# A nanobody against a DUF5675 domain-containing protein

Target, a DUF5675 domain-containing protein: MELVLDRNPTVNECTIGGLFVDGVFECFTLEDAIRETKIAGRTAIPPGRYRITLENSPRFGPDTITINGVPGFTGVRMHAGNDIDDTEGCPLVGAQVVGQRIVGGTSRPALHALKTKVIGAIRSRGESCWITVNNPD

Starting nanobody, numbered sequentially along the chain: QVKLQESGGGLVQPGGSLRLSCASSVPLFSIISMGWYRQAPGKQRELVAGIFRNGFTQYADSVKGRFTISRDDAKNTVFLQMNSLTTEDTAVYYCNARQITRRQVEKYWGQGTQVTVSS

Computed backbone of the complex, before any changes:
Amino acid sequence: MELVLDRNPTVNECTIGGLFVDGVFECFTLEDAIRETKIAGRTAIPPGRYRITLENSPRFGPDTITINGVPGFTGVRMHAGNDIDDTEGCPLVGAQVVGQRIVGGTSRPALHALKTKVIGAIRSRGESCWITVNNPD
Amino acid sequence: QVKLQESGGGLVQPGGSLRLSCASSVPLFSIISMGWYRQAPGKQRELVAGIFRNGFTQYADSVKGRFTISRDDAKNTVFLQMNSLTTEDTAVYYCNARQITRRQVEKYWGQGTQVTVSS
């Protein structure tokens, strides 16, 4: 399974993007700013191709979508939230966005739909799962 | 391949308006997002406005409230309505389109159209 995160340019410390599963639009993403020099808790992960695993998280529970091998970051997870105050570098997901926010009530359903697909790929089909994080240029 | 044709640039006085058009060689529903970027002399190219296939729009703070991006699927065209123009809006404006493959983002650029705001 291949995920592609296609970022728009950072606006007001917030980076909106689109997430695609095997070439099909899945949901929007919201991340902290794209930076060349990391500011802890306020920086989007660097562009690259990363392995996804399903991990038990004390905070987020079982089958938490975890992005691995990210230079300078640990514990990078895809989770629910609505704005940059809800993340410290992790991608948030949502079905709808307005301005620099995920519309309230759309984040958890988007995360559930995404998790269902990733769980199906990894646990039912025994596939590897990867995310390609792509900057806007 | 996606080909993009910009039009509608030109010379305008401060406070004036222009409407840019970007015609796509393919149906807009096959394009994930389209946008307008601009580059002034000696500056880096910056996003002005973007529109996703689902209608979500994004604007740079410097143009918010003055510029409006829109799309017409029947014409395969994206528009940028630019109002209350200032000399700081002087730049080459580029249309951009993005398509997603399974593993990659494919990006396409128009040749650009000059917008000059001068008294």

All structures and binding outcomes here were computed, and none was measured.

## The CDR loops and the target's acidic residues

The thing to know about Phe56Val/Arg98Met is that it weakened the predicted interaction relative to the starting design, our first reference. In CDR2, Phe56 had packed against the target's Ile16, Phe28 and Val97. In CDR3, Arg98 had formed a salt bridge to target Asp6 and hydrogen bonds to Asn8 and the Arg7 backbone. The variant had no reliable pose, and either the lost ring or the lost charge could have been responsible.

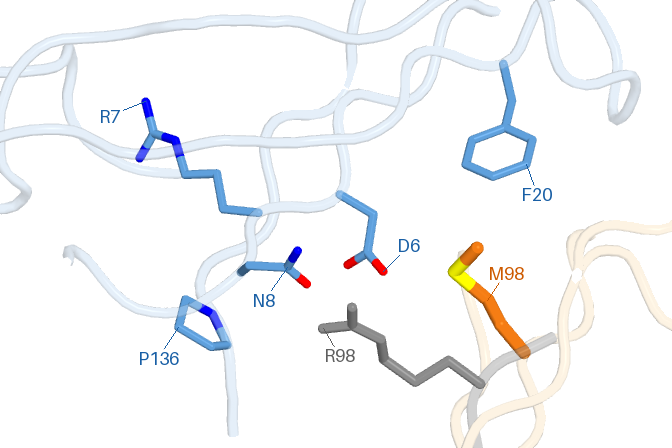
Arg98Met near target Asp6, Arg7 and Asn8, with the old side chain gray, the new one orange and target residues blue. These views use one predicted model apiece and draw its polar contacts as dashes; the text follows the consensus of the predictions, so the two can differ.

When we introduced Ile32Asp/Arg102His, we saw tighter predicted binding, and this became the reference. Asp32 in CDR1 lay against target Phe20, as isoleucine had. His102 in CDR3 kept the arginine's contact with target Glu2 but lost its salt bridge to Asp22, while the binder's Trp109 reached Asp137. These contacts did not clearly explain the gain.

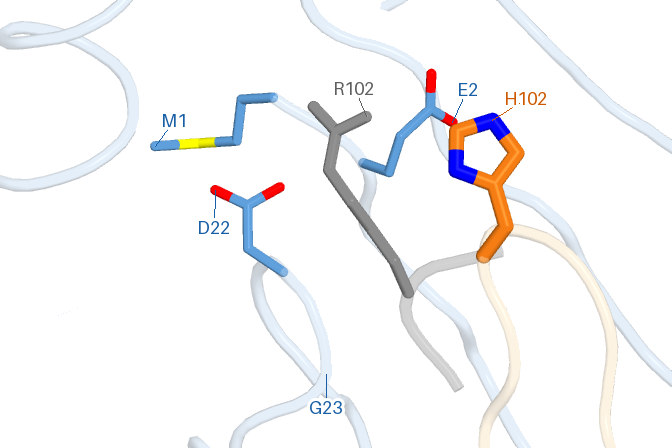
Arg102His with target Glu2, Asp22 and Gly23.

With Arg103Asp, the binder gripped the target worse in the prediction. Arg103 in CDR3 had formed a salt bridge to target Glu2, although it also lay against the like-charged Arg49. No dependable pose emerged for aspartate, whose negative charge may have been repelled by Glu2.

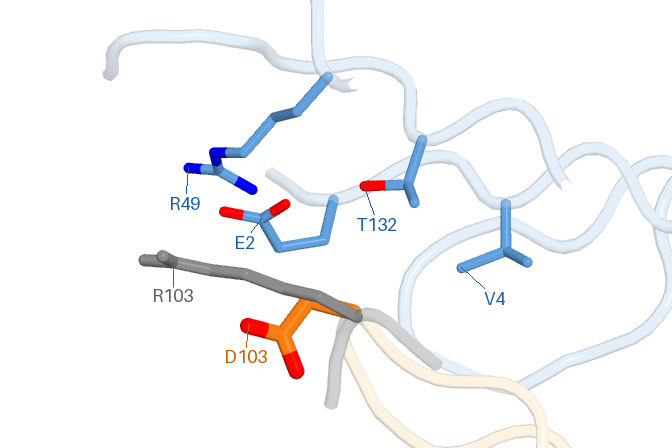
Arg103Asp with target Glu2, Val4, Arg49 and Thr132.

Arg98Gly/Ile100Tyr greatly weakened the computed interaction and left the pose uncertain. Glycine removed the side chain that had paired with target Asp6. Tyrosine put a large ring where Ile100 had fitted against the strand residues Val4 and Phe20. Lost charge, added flexibility and crowding were all plausible causes.

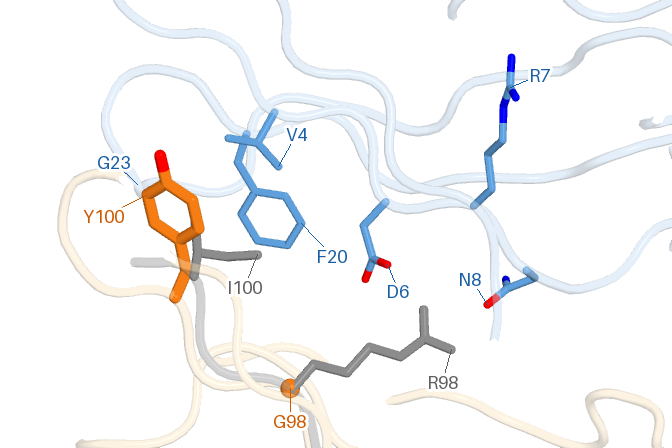
Arg98Gly/Ile100Tyr laid onto the reference pose, with target Val4, Asp6, Asn8 and Phe20.

When we introduced Asp32Ile, restoring the starting residue, predicted binding loosened. Isoleucine kept the contact with target Phe20 and added Phe25, and CDR2 gained contacts with Cys27, Ala95 and Val97. In CDR3, however, Arg98 stopped packing on Asp6, Val105 left Asn134, and Lys107 lost its hydrogen bond to the Asn135 backbone. Aspartate was favored in this background, perhaps through how it seated the whole binder.

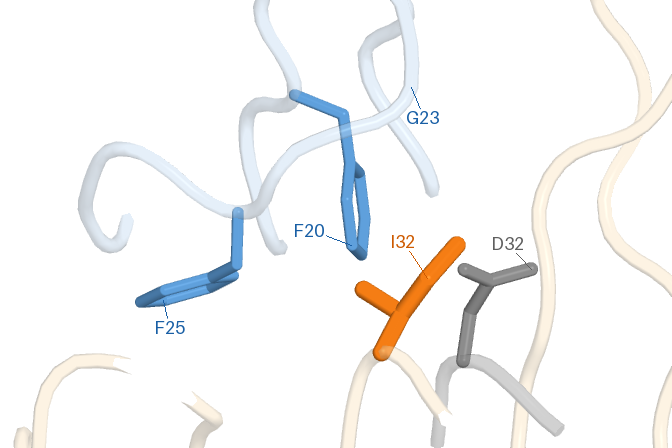
Asp32Ile with target Phe20, Gly23 and Phe25.

With Ile100Leu/Arg103Gly, the modelled grip was far worse, and the binder could not be placed with confidence. Leucine kept the hydrophobic character that suited target Val4 and Phe20 but changed the branching. Glycine gave up the side-chain contacts with Glu2 and Arg49 and may have made CDR3 floppier. The two effects could not be separated.

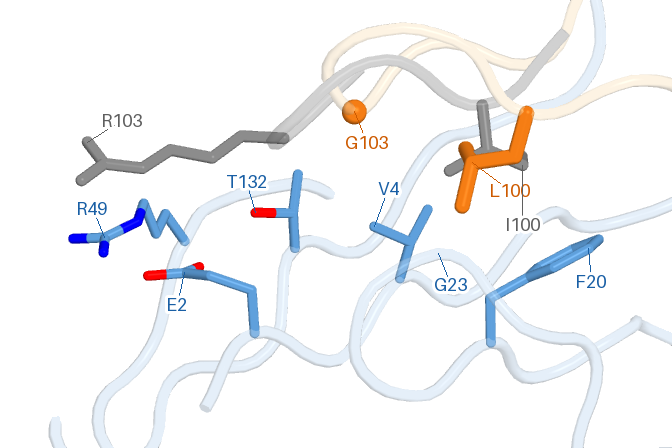
Ile100Leu/Arg103Gly with target Glu2, Val4, Phe20 and Arg49.

Thr57Asp/Arg103Thr left the predicted interaction about the same, and the reference stayed. Position 57 in CDR2 made no consistent contact either way. Thr103 still touched target Glu2, losing both the salt bridge and the awkward proximity to Arg49. His102 gained a hydrogen bond to Asp22, while Lys107 lost its salt bridge to Asp137. A positive charge at 103 therefore seemed dispensable here.

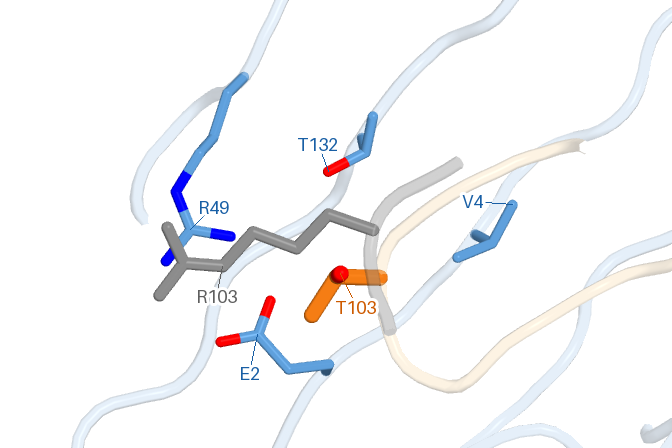
Arg103Thr with target Glu2, Val4, Arg49 and Thr132.

## CDR2 and the backbone around target Phe25

When we introduced Arg53Asn, we saw much tighter predicted binding, and the variant became the reference. Arg53 had found no stable partner, whereas asparagine hydrogen-bonded to the backbone of target Gly23 and Phe25, where a loop runs into a strand. Its short amide apparently suited those backbone groups. The binder's Asn54 also bonded to the Phe25 backbone, and Arg103 gained packing on Thr132 and a main-chain hydrogen bond to Asn134, though Trp109 left Asp137.

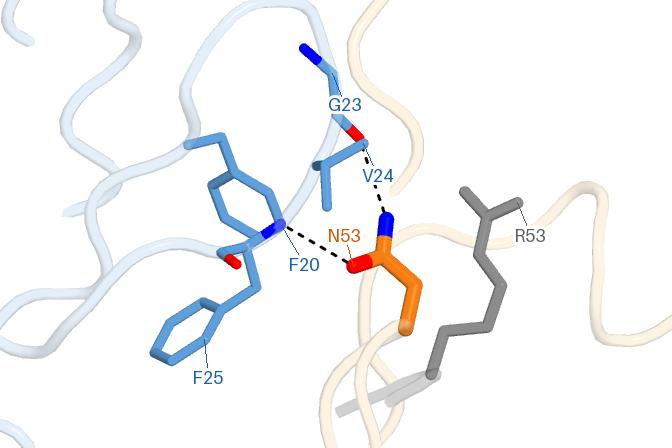
Arg53Asn with target Phe20, Gly23, Val24 and Phe25.

With Phe52Tyr/Asn54Gln, the computed grip was about the same, so neither edit was kept. Tyrosine in CDR2 preserved the phenylalanine's packing against target Phe20, Phe25 and Phe28. The longer Gln54 traded the hydrogen bond and packing at Phe25 for a contact with Val24, suggesting some latitude at that position.

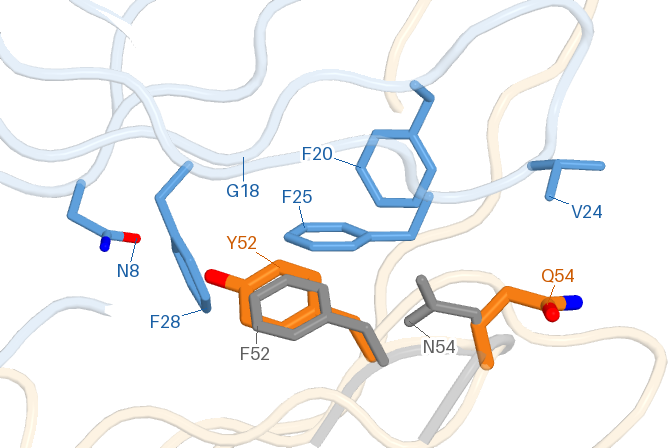
Phe52Tyr/Asn54Gln with target Phe20, Val24, Phe25 and Phe28.

Asn53Gln/Arg98Phe sharply weakened the predicted interaction, and no convincing pose remained. Glutamine's extra carbon may have carried the amide out of position for the backbone of target Gly23 and Phe25. Phenylalanine could not replace the salt bridge to Asp6. Either edit might have been enough.

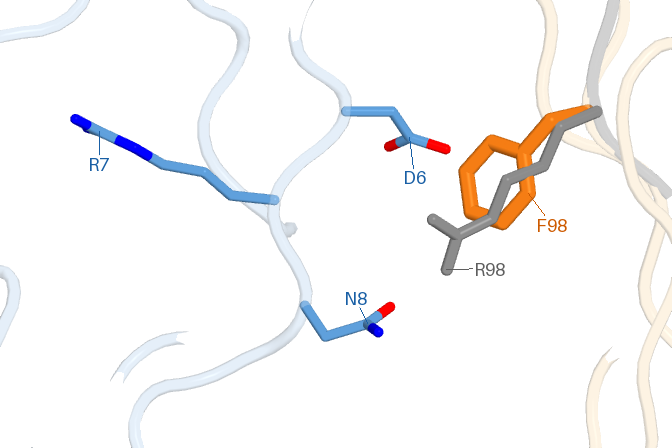
Arg98Phe laid onto the reference pose, with target Asp6, Arg7 and Asn8.

## CDR2 and the aromatic patch at target Phe25 and Phe28

When we introduced Thr57Ser, predicted binding became far looser. Both threonine and serine only grazed target Phe28, so the contacts did not account for so large an effect. Threonine's branching may have helped shape CDR2, but that is a guess, since the earlier variant with unbranched Asp57 had held level.

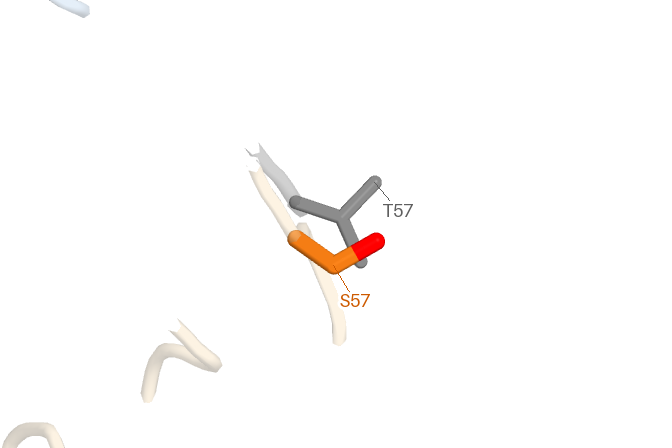
Thr57Ser, with no target residue close enough to be drawn.

With Phe56Ile/Val105Asn, the binder gripped the target worse in the model. Ile56 kept the contact with target Phe25 and added Phe28, but offered no aromatic ring. In CDR3, the polar Asn105 stayed against Asn134 and lost valine's contact with Asp6. Ile100 gained packing on Asp6 and His102 on Glu2, while Arg103 lost its Glu2 salt bridge. That suggested a shift of CDR3, which either edit could have caused.

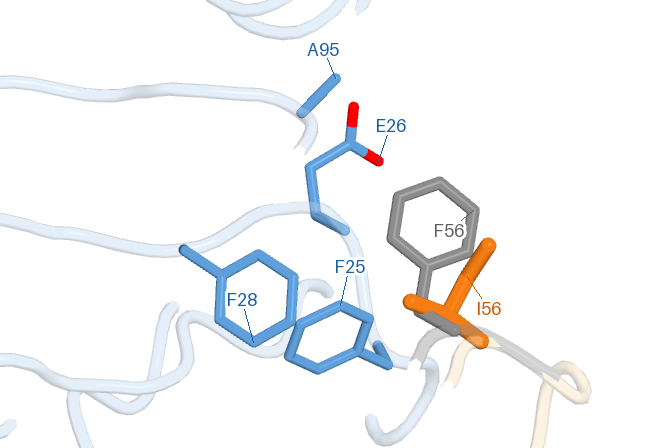
Phe56Ile with target Phe25, Glu26, Phe28 and Ala95.

Asn53Arg/Phe56Leu greatly weakened the computed interaction. Restoring arginine removed the hydrogen bonds to the backbone of target Gly23 and Phe25. Asn54 also lost its hold on Phe25 and Arg103 left Thr132, although Lys107 picked up Pro136. Leu56 still packed on Phe25. Because this undid the earlier single edit at 53, arginine probably explained much of the loss.

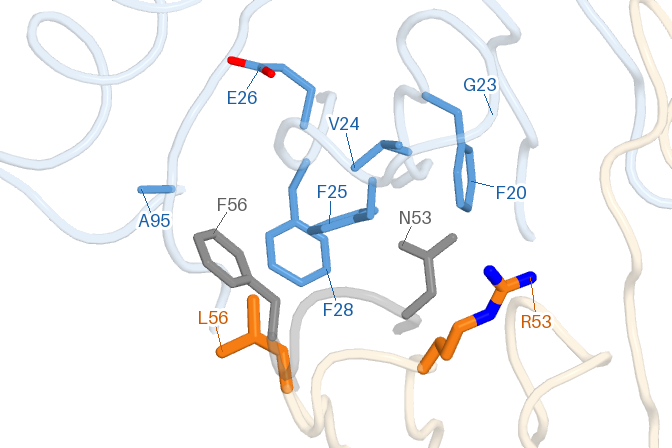
Asn53Arg/Phe56Leu with target Gly23, Phe25, Phe28 and Ala95.

When we introduced Asp32Ile/Phe52Gln, predicted binding tightened, and this became the reference. Ile32 packed on target Phe20, as aspartate had. Gln52 kept only Phe25 of the three rings that phenylalanine had touched, and the backbone of the binder's Val105 gained a hydrogen bond to Asn134. Asp32Ile alone had been unfavorable earlier, so either Gln52 supplied the gain or the preference at 32 depended on its neighbors.

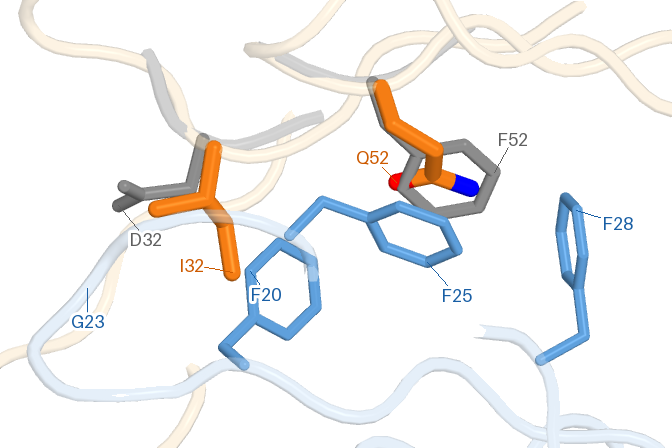
Asp32Ile/Phe52Gln with target Phe20, Gly23, Phe25 and Phe28.

With Asn53Thr/Phe56Leu, the modelled grip was far worse. Threonine, though small and polar, made neither of asparagine's hydrogen bonds to target Gly23 and Phe25. Leu56 kept Phe25 and Phe28 but lost Ala95. In CDR3, Arg103 left Thr132, and both backbone hydrogen bonds to Asn134 disappeared. Losing the amide was a likely cause, though leucine's share was unknown.

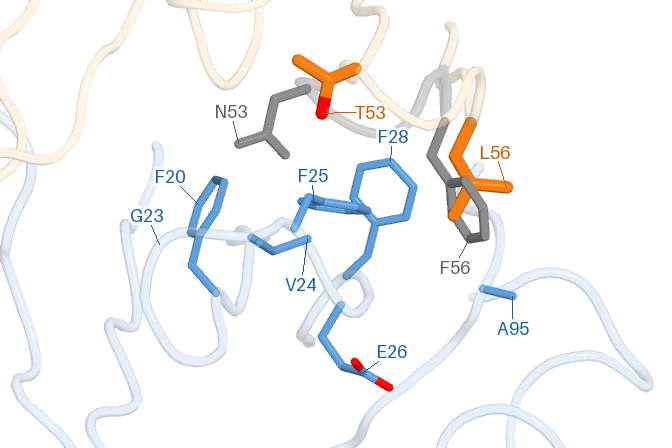
Asn53Thr/Phe56Leu with target Gly23, Phe25, Phe28 and Ala95.

## The whole interface

The best design came from the Asp32Ile/Phe52Gln variant and carried Phe52Gln/Arg53Asn/Arg102His relative to the start, with position 32 back to isoleucine. It was predicted to bind far better than the starting nanobody, with a confidently modelled interface.

Final sequence: QVKLQESGGGLVQPGGSLRLSCASSVPLFSIISMGWYRQAPGKQRELVAGIQNNGFTQYADSVKGRFTISRDDAKNTVFLQMNSLTTEDTAVYYCNARQITHRQVEKYWGQGTQVTVSS

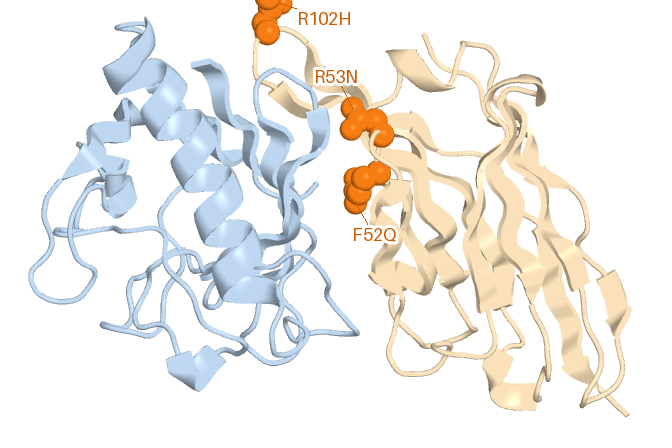
The final complex, with the target pale blue, the binder pale orange and side chains that differ from the start as orange spheres.

The predictions most clearly favored asparagine at binder position 53, bonded to the backbone of target Gly23 and Phe25, with Asn54 alongside. They also favored Arg98 opposite target Asp6 and Asn8, Phe56 against Phe25, Phe28 and Ala95, Ile100 against Val4 and Phe20, and Val105 against Asp6 and Asn134. Every variant replacing one of those four fared worse, although each carried a second edit.

There appeared to be more freedom at 52, which did not need a ring, and at 103, where a variant with threonine held level. The preference at 32 was unsettled. The predictions argued against aspartate at 103 beside target Glu2, serine at 57, arginine at 53, and the combinations that put glycine into CDR3. Above all, they favored a short amide on the target's exposed backbone, with hydrophobic packing and a partner for Asp6 nearby.